# Mutating a nanobody against a Pseudomonas phage tail protein

The target, a Pseudomonas phage tail protein or one domain of it: MLDTNIHENLSTLTASQLAKLLVMRKGLEFGYTYSFTDDDGQDIDIDLAFLAAAPGDLLETMFDENEHDDAINEVRYEADAVSGIPEWCHYSWGRNYEVDVKAFILPDGRALAFCEMSGGGKHGEPDAYPWVEEAKFIRVSGKTERVIIEYQFEEIPEAPEAQP

The starting nanobody, numbered sequentially: QVQLQESGGGLVQAGGSLRLSCAASAAISSINAIGWYRQAPGKERAAAAAALRSGGDWAADSVKGRFTISRDNAKNTVYLQMNSLKPEDTAVYYCAAFTADGRYKRYWGQGTQVTVSS

Modelled complex:
């Protein structure tokens, strides 16, 4: 679940704007420098306090004016699995790829969902995936918890009379 | 234009407490965020804590649980309660306000020195 203080008013952000915020937060965690130039020509370095206060249109401008490198892909690994595939999440890359939905759970009962493709084998993973622009809000209606039982194993020593 | 005036800095021993004040010339309920940056010797200025317009608070990981921000809307004042102070909290603390009407604007106070002795 995302922290309640990531933004001053999550209800004012579009899904894409929230996705851009999450990417830039990840970039700051990696030590990337983000900046923009204000109306007076002064370069302003972006920090987490700035991101928490920025309105959605400013988040879009900052996202467009900066490079995100690995952050745009790496932030997706923090998302949770979602059961089912919403109708809007369609990719037709052939039988070598599977399409899943992942989401960031919000403290307000929504989730920021996006499509993720996996598989490919020798065909490789899909390159440019526009998840930031295609992300959508969904409503969380429940969760399922599973118990995973893992057994530990060791070899059974051979009996001495069975040794060759 | 937003004018900011800090007060409350000083010298304190490690483990002690201080309370900083920042009086704003505009209603703090209309400012996107108002709070505190700090600049330790030889380091860049970094955000410490902020009161968000929605009523929530933001705090840097280095000060979470020790620093608490609060506000008095009638006095247009934001307070930073600093507890369990450490020598590494020694810095000049600047009040800052963020306003955004399409483009970012940030206003700074003059700064107040906080010194934490070991």
């Amino acid at each position: 679940m995302l922290d309640t203080n990531i933004h001053e008013n999550l209800s004012t952000l579009t899904a894409s704007q929230l996705a851009k915020l999450l990417v830039m937060r990840k970039g700051l965690e990696f030590g990337y420098t983000y900046s923009f130039t204000d109306d007076d020509g002064q370069d302003i370095d972006i920090d987490l306090a700035f991101l928490a206060a920025a309105p959605g249109d400013l988040l879009e401008t900052m996202f467009d004016e900066n490079e995100h490198d690995d952050a745009i892909n790496e932030v997706r690994y923090e998302a949770d699995a979602v059961s089912g595939i919403p109708e809007w999440c369609h990719y037709s890359w052939g039988r070598n790829y599977e399409v899943d939905v992942k989401a960031f759970i919000l403290p307000d009962g929504r989730a920021l969902a996006f499509c993720e493709m996996s598989g490919g084998g020798k065909h490789g993973e899909p390159d440019a995936y526009p998840w930031v622009e295609e992300a959508k809000f969904i409503r969380v209606s429940g969760k399922t918890e599973r118990v995973i039982i893992e057994y530990q194993f060791e070899e059974i020593p051979e009996a001495p009379e069975a040794q060759p | 234009q937003v004018q900011l005036q800090e007060s409350g800095g000083g010298l304190v021993q490690a483990g002690g407490s201080l309370r900083l004040s920042c009086a704003a010339s505009a209603a703090i309920s209309s400012i996107n965020a108002i709070g505190w940056y700090r600049q330790a010797p030889g380091k860049e200025r970094a955000a410490a804590a902020a009161a968000l317009r929605s009523g929530g608070d933001w705090a840097a990981d280095s000060v979470k649980g020790r620093f608490t921000i609060s506000r008095d809307n009638a006095k247009n004042t934001v307070y930073l309660q600093m507890n369990s102070l450490k020598p590494e909290d020694t810095a000049v603390y600047y009040c800052a306000a963020f306003t955004a009407d399409g483009r970012y604007k940030r206003y700074w106070g003059q700064g107040t020195q906080v010194t934490v002795s070991s």

The site mixes acidic and hydrophobic residues. The nanobody's CDR2 loop meets target N5, E8, L48 and A49, while CDR1 reaches A53. CDR3 lies against target F36, D39, A53, P55 and L58, and framework Y37 hydrogen-bonds to target D47.

All structures and outcomes here are computed predictions, not laboratory measurements. Each step mutates the working design, the best nanobody so far.

## 1. I31→F/W58→L

I31 in CDR1 has no consistent target contact, while W58 in CDR2 rests against target L48 and A49. Predicted binding is essentially unchanged, so the starting design stays. L58 touches target N5 and A49, F31 remains unengaged, and binder N32 gains a hydrogen bond to target E8. Leucine may be an adequate hydrophobic substitute here.

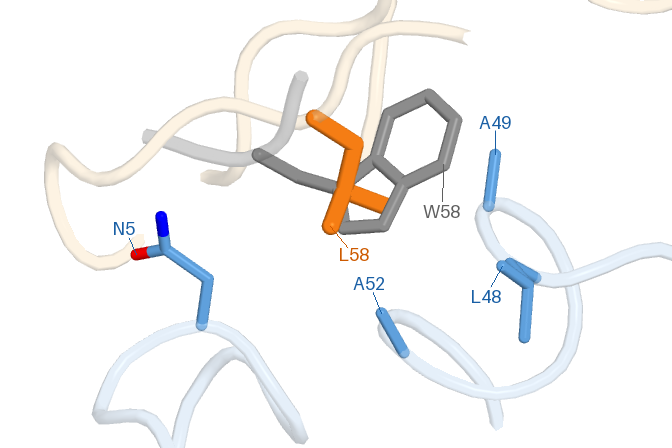
W58→L near target N5, L48 and A49, with the old side chain gray, the new one orange and target residues blue. Throughout, dashed lines are the polar contacts of just the one model drawn; a bond that most other predictions lack is treated as absent in the text.

## 2. L52→R/G102→K

L52 in CDR2 lies against target E8, and G102 in CDR3 has no regular partner. The variant ranks far worse and cannot be placed reliably on the target. Added positive charge is apparently not enough, even at an acidic site.

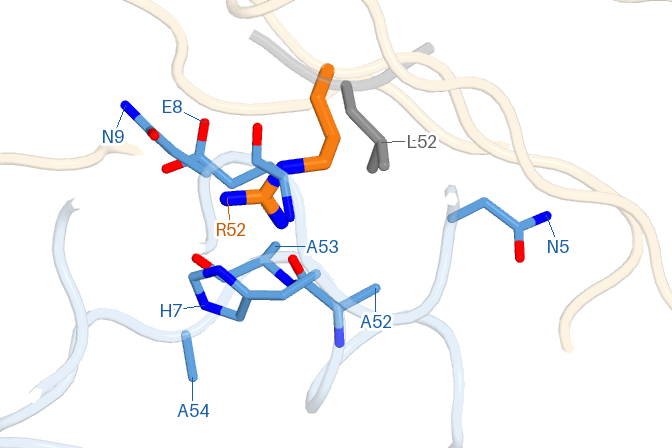
L52→R, overlaid on the earlier pose, near target E8, A52 and A53.

## 3. R53→K/R106→Y

R53 in CDR2 forms a salt bridge with target E8, while R106 in CDR3 grazes target I44, D45 and D47. Predicted binding is greatly improved, and this becomes the working design.

K53 only brushes E8. Y106 settles against target I44 and F50 and makes backbone hydrogen bonds to D38 and Q42, while binder Y104 gains a backbone-to-backbone hydrogen bond with target D39. An aromatic ring plausibly suits this hydrophobic patch better than arginine, though neither mutation is tested alone.

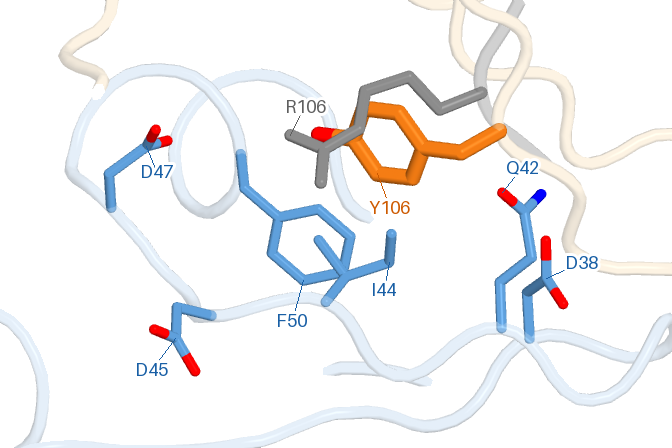
R106→Y among target D38, Q42, I44 and F50.

## 4. K53→H/W58→V

Binder K53 skims target E8, and W58 covers target L48 and A49. The pair underperforms badly in silico and is dropped. No dependable pose emerges. Valine may be too short to replace tryptophan as leucine did, but the histidine could also be responsible.

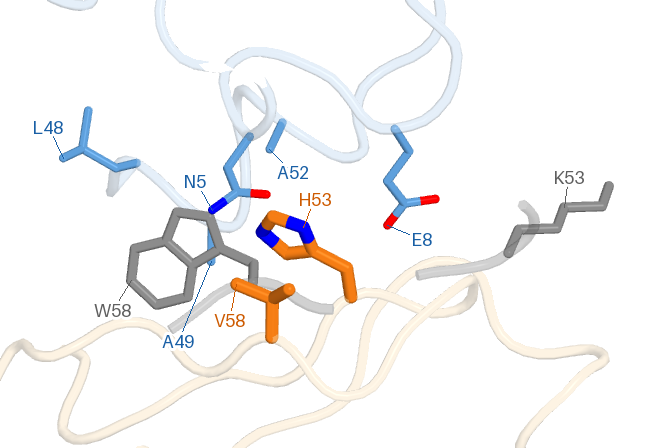
W58→V and K53→H near target E8, L48 and A49.

## 5. S54→Y/Y106→Q

S54 in CDR2 hydrogen-bonds to target E8, including its backbone. Binder Y106 contacts target I44, F50, D38 and Q42. This variant is a poorer predicted binder and is set aside.

Y54 still touches E8 and makes a backbone hydrogen bond to it, as binder K53 now does. Q106 keeps only I44. Losing the ring against F50 may matter, as may losing serine's bonding pattern.

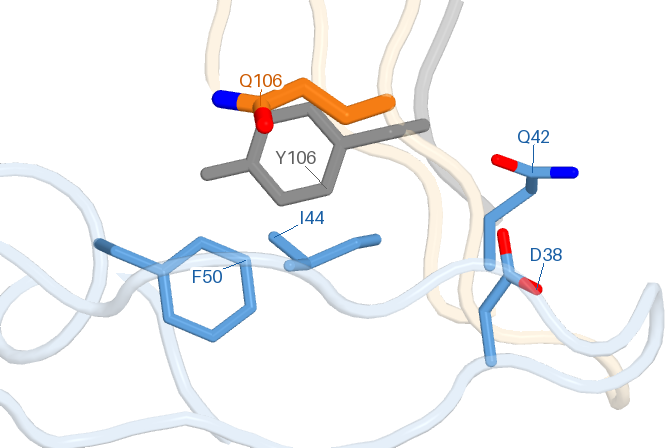
Y106→Q beside target D38, Q42, I44 and F50.

## 6. K53→N/Y104→I

Binder K53 has only a glancing contact with target E8. Y104 in CDR3 nestles against target F36 and L58, and its backbone hydrogen-bonds to D39. Predicted binding is sharply reduced, and neither mutation is kept. With no trustworthy pose, contacts cannot show which is responsible.

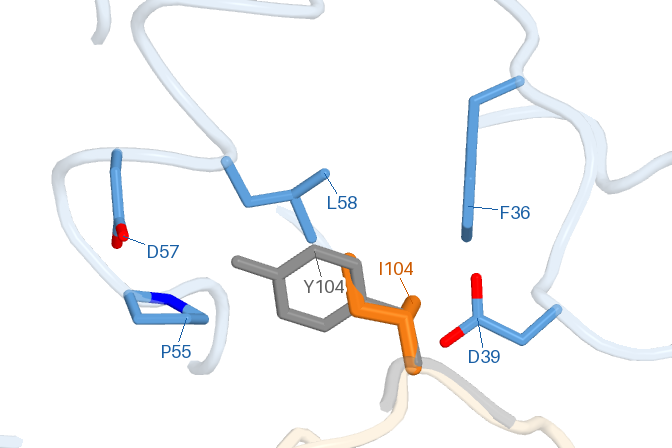
Y104→I near target F36, D39 and L58.

## 7. Y104→N

Binder Y104, the partner of target F36, L58 and D39, now changes alone. The result is expected to be a much weaker binder, so tyrosine stays. The variant's placement is uncertain, but the loss belongs to this position. Tyrosine probably fills the hydrophobic surface in a way that steadies the backbone against D39.

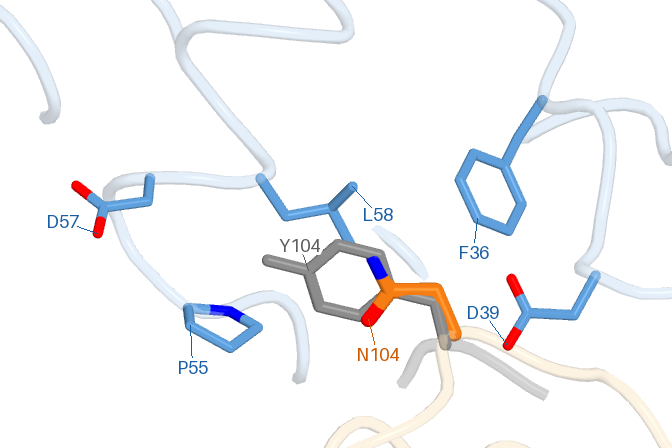
Y104→N with target F36, D39, P55 and L58.

## 8. N32→Y/Y104→F

N32 in CDR1 lightly touches target A53 and P55, while binder Y104 sits on target F36 and L58. This pair ranks far worse, with no convincing pose. Phenylalanine keeps the ring, so the missing hydroxyl, the added bulk at binder position 32, or both may be to blame.

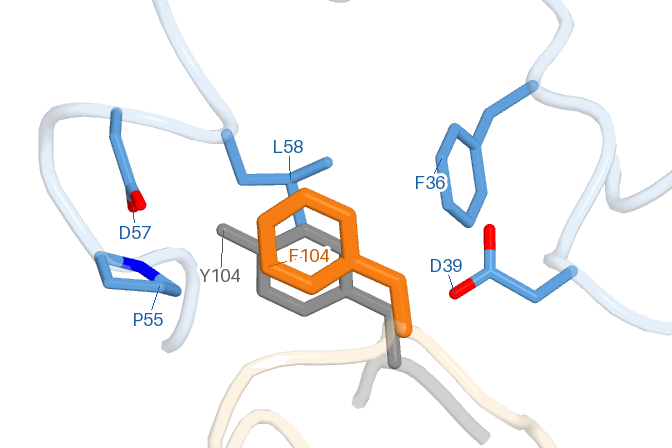
Y104→F beside target F36, D57 and L58.

## 9. Y104→L/Y106→E

Binder Y104 covers target F36 and L58, and Y106 covers target I44 and F50. Replacing both gives a far poorer predicted binder, whose position is unresolved. Losing both rings is a likely cause, and glutamate may also be repelled by nearby target aspartates.

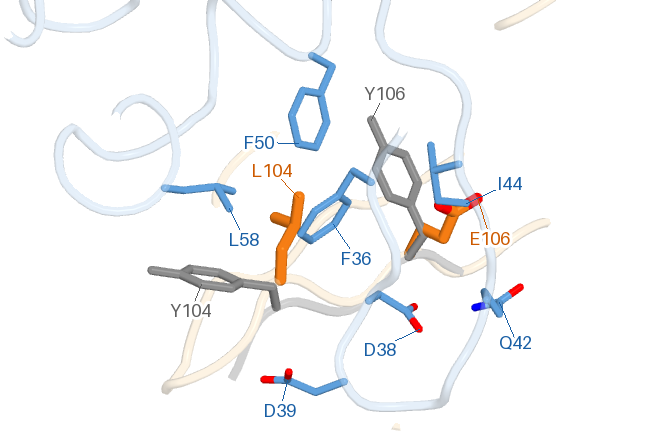
Y104→L and Y106→E, overlaid on the earlier pose, near target F36, I44, F50 and L58.

## 10. F98→Y/K105→Y

In CDR3, F98 presses against target F36, F50 and L58, and K105 forms a salt bridge with target D40. The variant underperforms heavily in silico and lacks a reliable pose. A hydroxyl in a hydrophobic cluster could be costly, as could removing the charge pair.

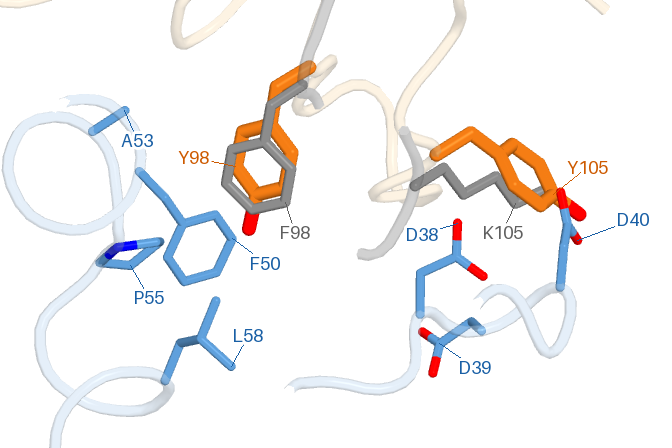
F98→Y and K105→Y, overlaid on the earlier pose, near target D40, F50 and L58.

## 11. W58→S/R103→K

Binder W58 leans on target L48 and A49, and R103 in CDR3 on target D39. Predicted binding is greatly reduced, so both mutations are discarded.

K103 still meets D39, but S58 hardly reaches A49. Binder A47, L52 and K53 gain contacts with target D47, A49 and E8, respectively. Meanwhile, binder Y37 loses its packing against D47, and S54 its hydrogen bond to the E8 backbone. Serine may be too small and polar to hold this side in place, though its effect is not isolated.

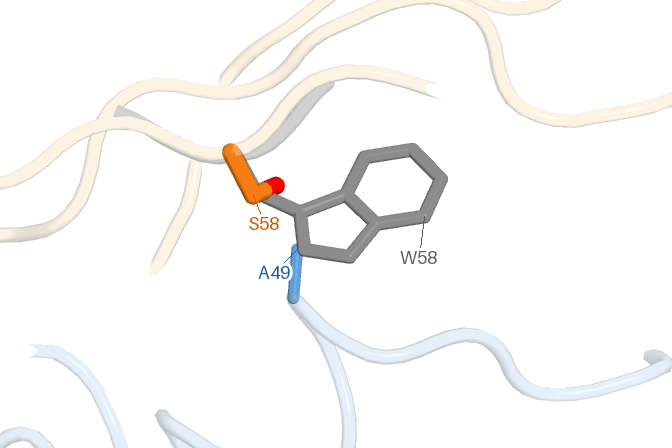
W58→S beside target A49, with the old binder overlaid on the new pose.

## 12. S54→K/R103→P

Binder S54 hydrogen-bonds to target E8, and R103 touches target D39. The mutant is expected to be a far weaker binder and has no well-defined placement. Lysine cannot easily copy serine's short-range bonds, and proline may distort the CDR3 backbone.

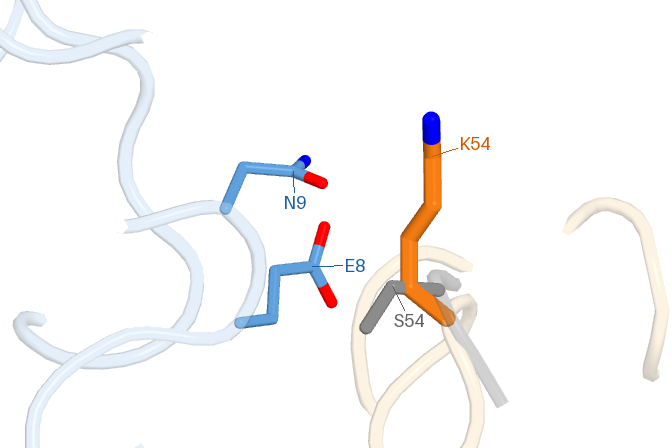
S54→K near target E8 and N9.

## 13. L52→V

Binder L52 rests against target E8. Shortening it makes the design rank far worse, so leucine stays. V52 contacts target A49 instead, suggesting that leucine's particular reach and shape matter beside E8.

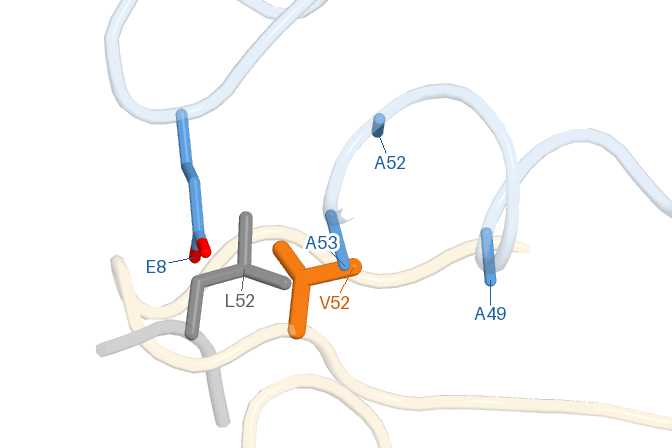
L52→V among target E8, A49, A52 and A53.

## 14. N32→T/Y104→K

Binder N32 grazes target A53 and P55, while Y104 engages target F36, L58 and D39. This is a much poorer predicted binder, with no credible pose. The result fits a preference for tyrosine at 104, although the threonine may contribute.

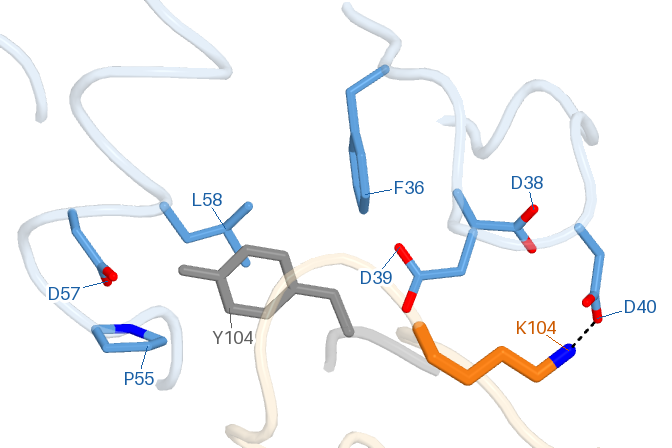
Y104→K near target F36, D39, D57 and L58.

## 15. L52→V/K105→R

Binder L52 touches target E8, and K105 pairs with target D40. Predicted binding is steeply reduced, and the pose is uncertain. Valine alone caused a large drop in step 13, so this says little about arginine.

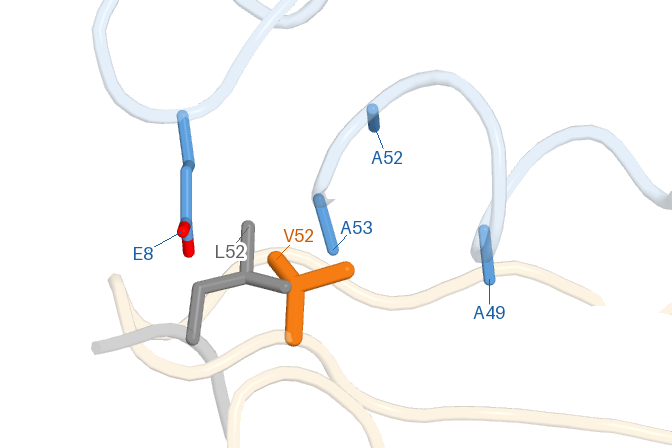
L52→V beside target E8 and A49.

## 16. A33→L

A33 in CDR1 only just reaches target A53. The mutant outperforms the working design in silico and replaces it. L33 lies against target A49 and A53, so the longer hydrophobic side chain probably fills space over these small helical residues.

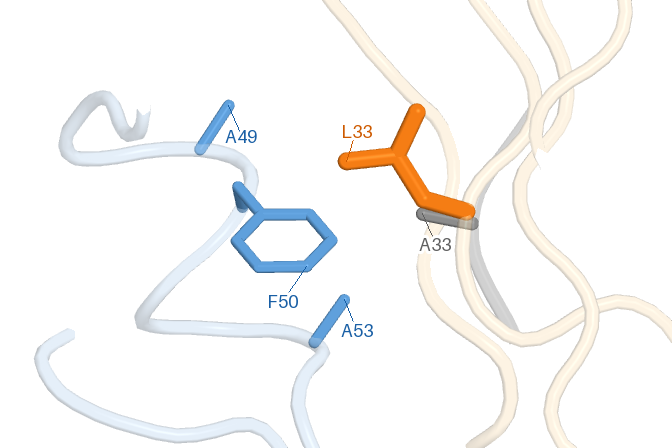
A33→L near target A49, F50 and A53.

## The final design and what the target wants

The best design carries A33→L/R53→K/R106→Y: QVQLQESGGGLVQAGGSLRLSCAASAAISSINLIGWYRQAPGKERAAAAAALKSGGDWAADSVKGRFTISRDNAKNTVYLQMNSLKPEDTAVYYCAAFTADGRYKYYWGQGTQVTVSS

It ranks far better than the start, and its predicted interface is moderately confident.

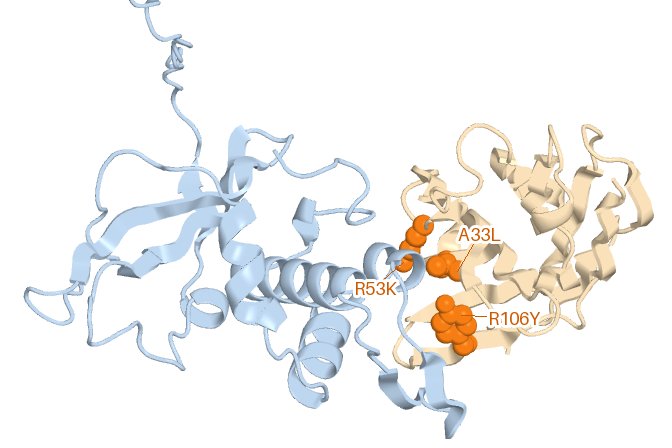
The final complex, with the target pale blue, the binder pale orange and side chains that differ from the start as orange spheres.

The predictions favor an aromatic CDR3: F98 against target F50 and L58, Y104 against target F36 and L58, and Y106 against target I44 and F50. Of these, only Y104 is tested alone. The loop's backbone hydrogen-bonds to target D38, D39 and Q42, while K105 supplies a positive partner for target D40.

Elsewhere on the binder, they favor leucine at 33 over target A49 and A53, and leucine at 52 beside target E8, both supported by single mutations. Paired mutations suggest keeping a small hydrogen-bonding serine at 54 and a sizeable hydrophobic residue at 58. A salt bridge from binder position 53 appears dispensable.

The predictions argue against replacing binder Y104, shortening L52, or trading the interface's aromatic rings for small or charged side chains. Despite the site's many acidic residues, close hydrophobic fit appears to count for more than added positive charge.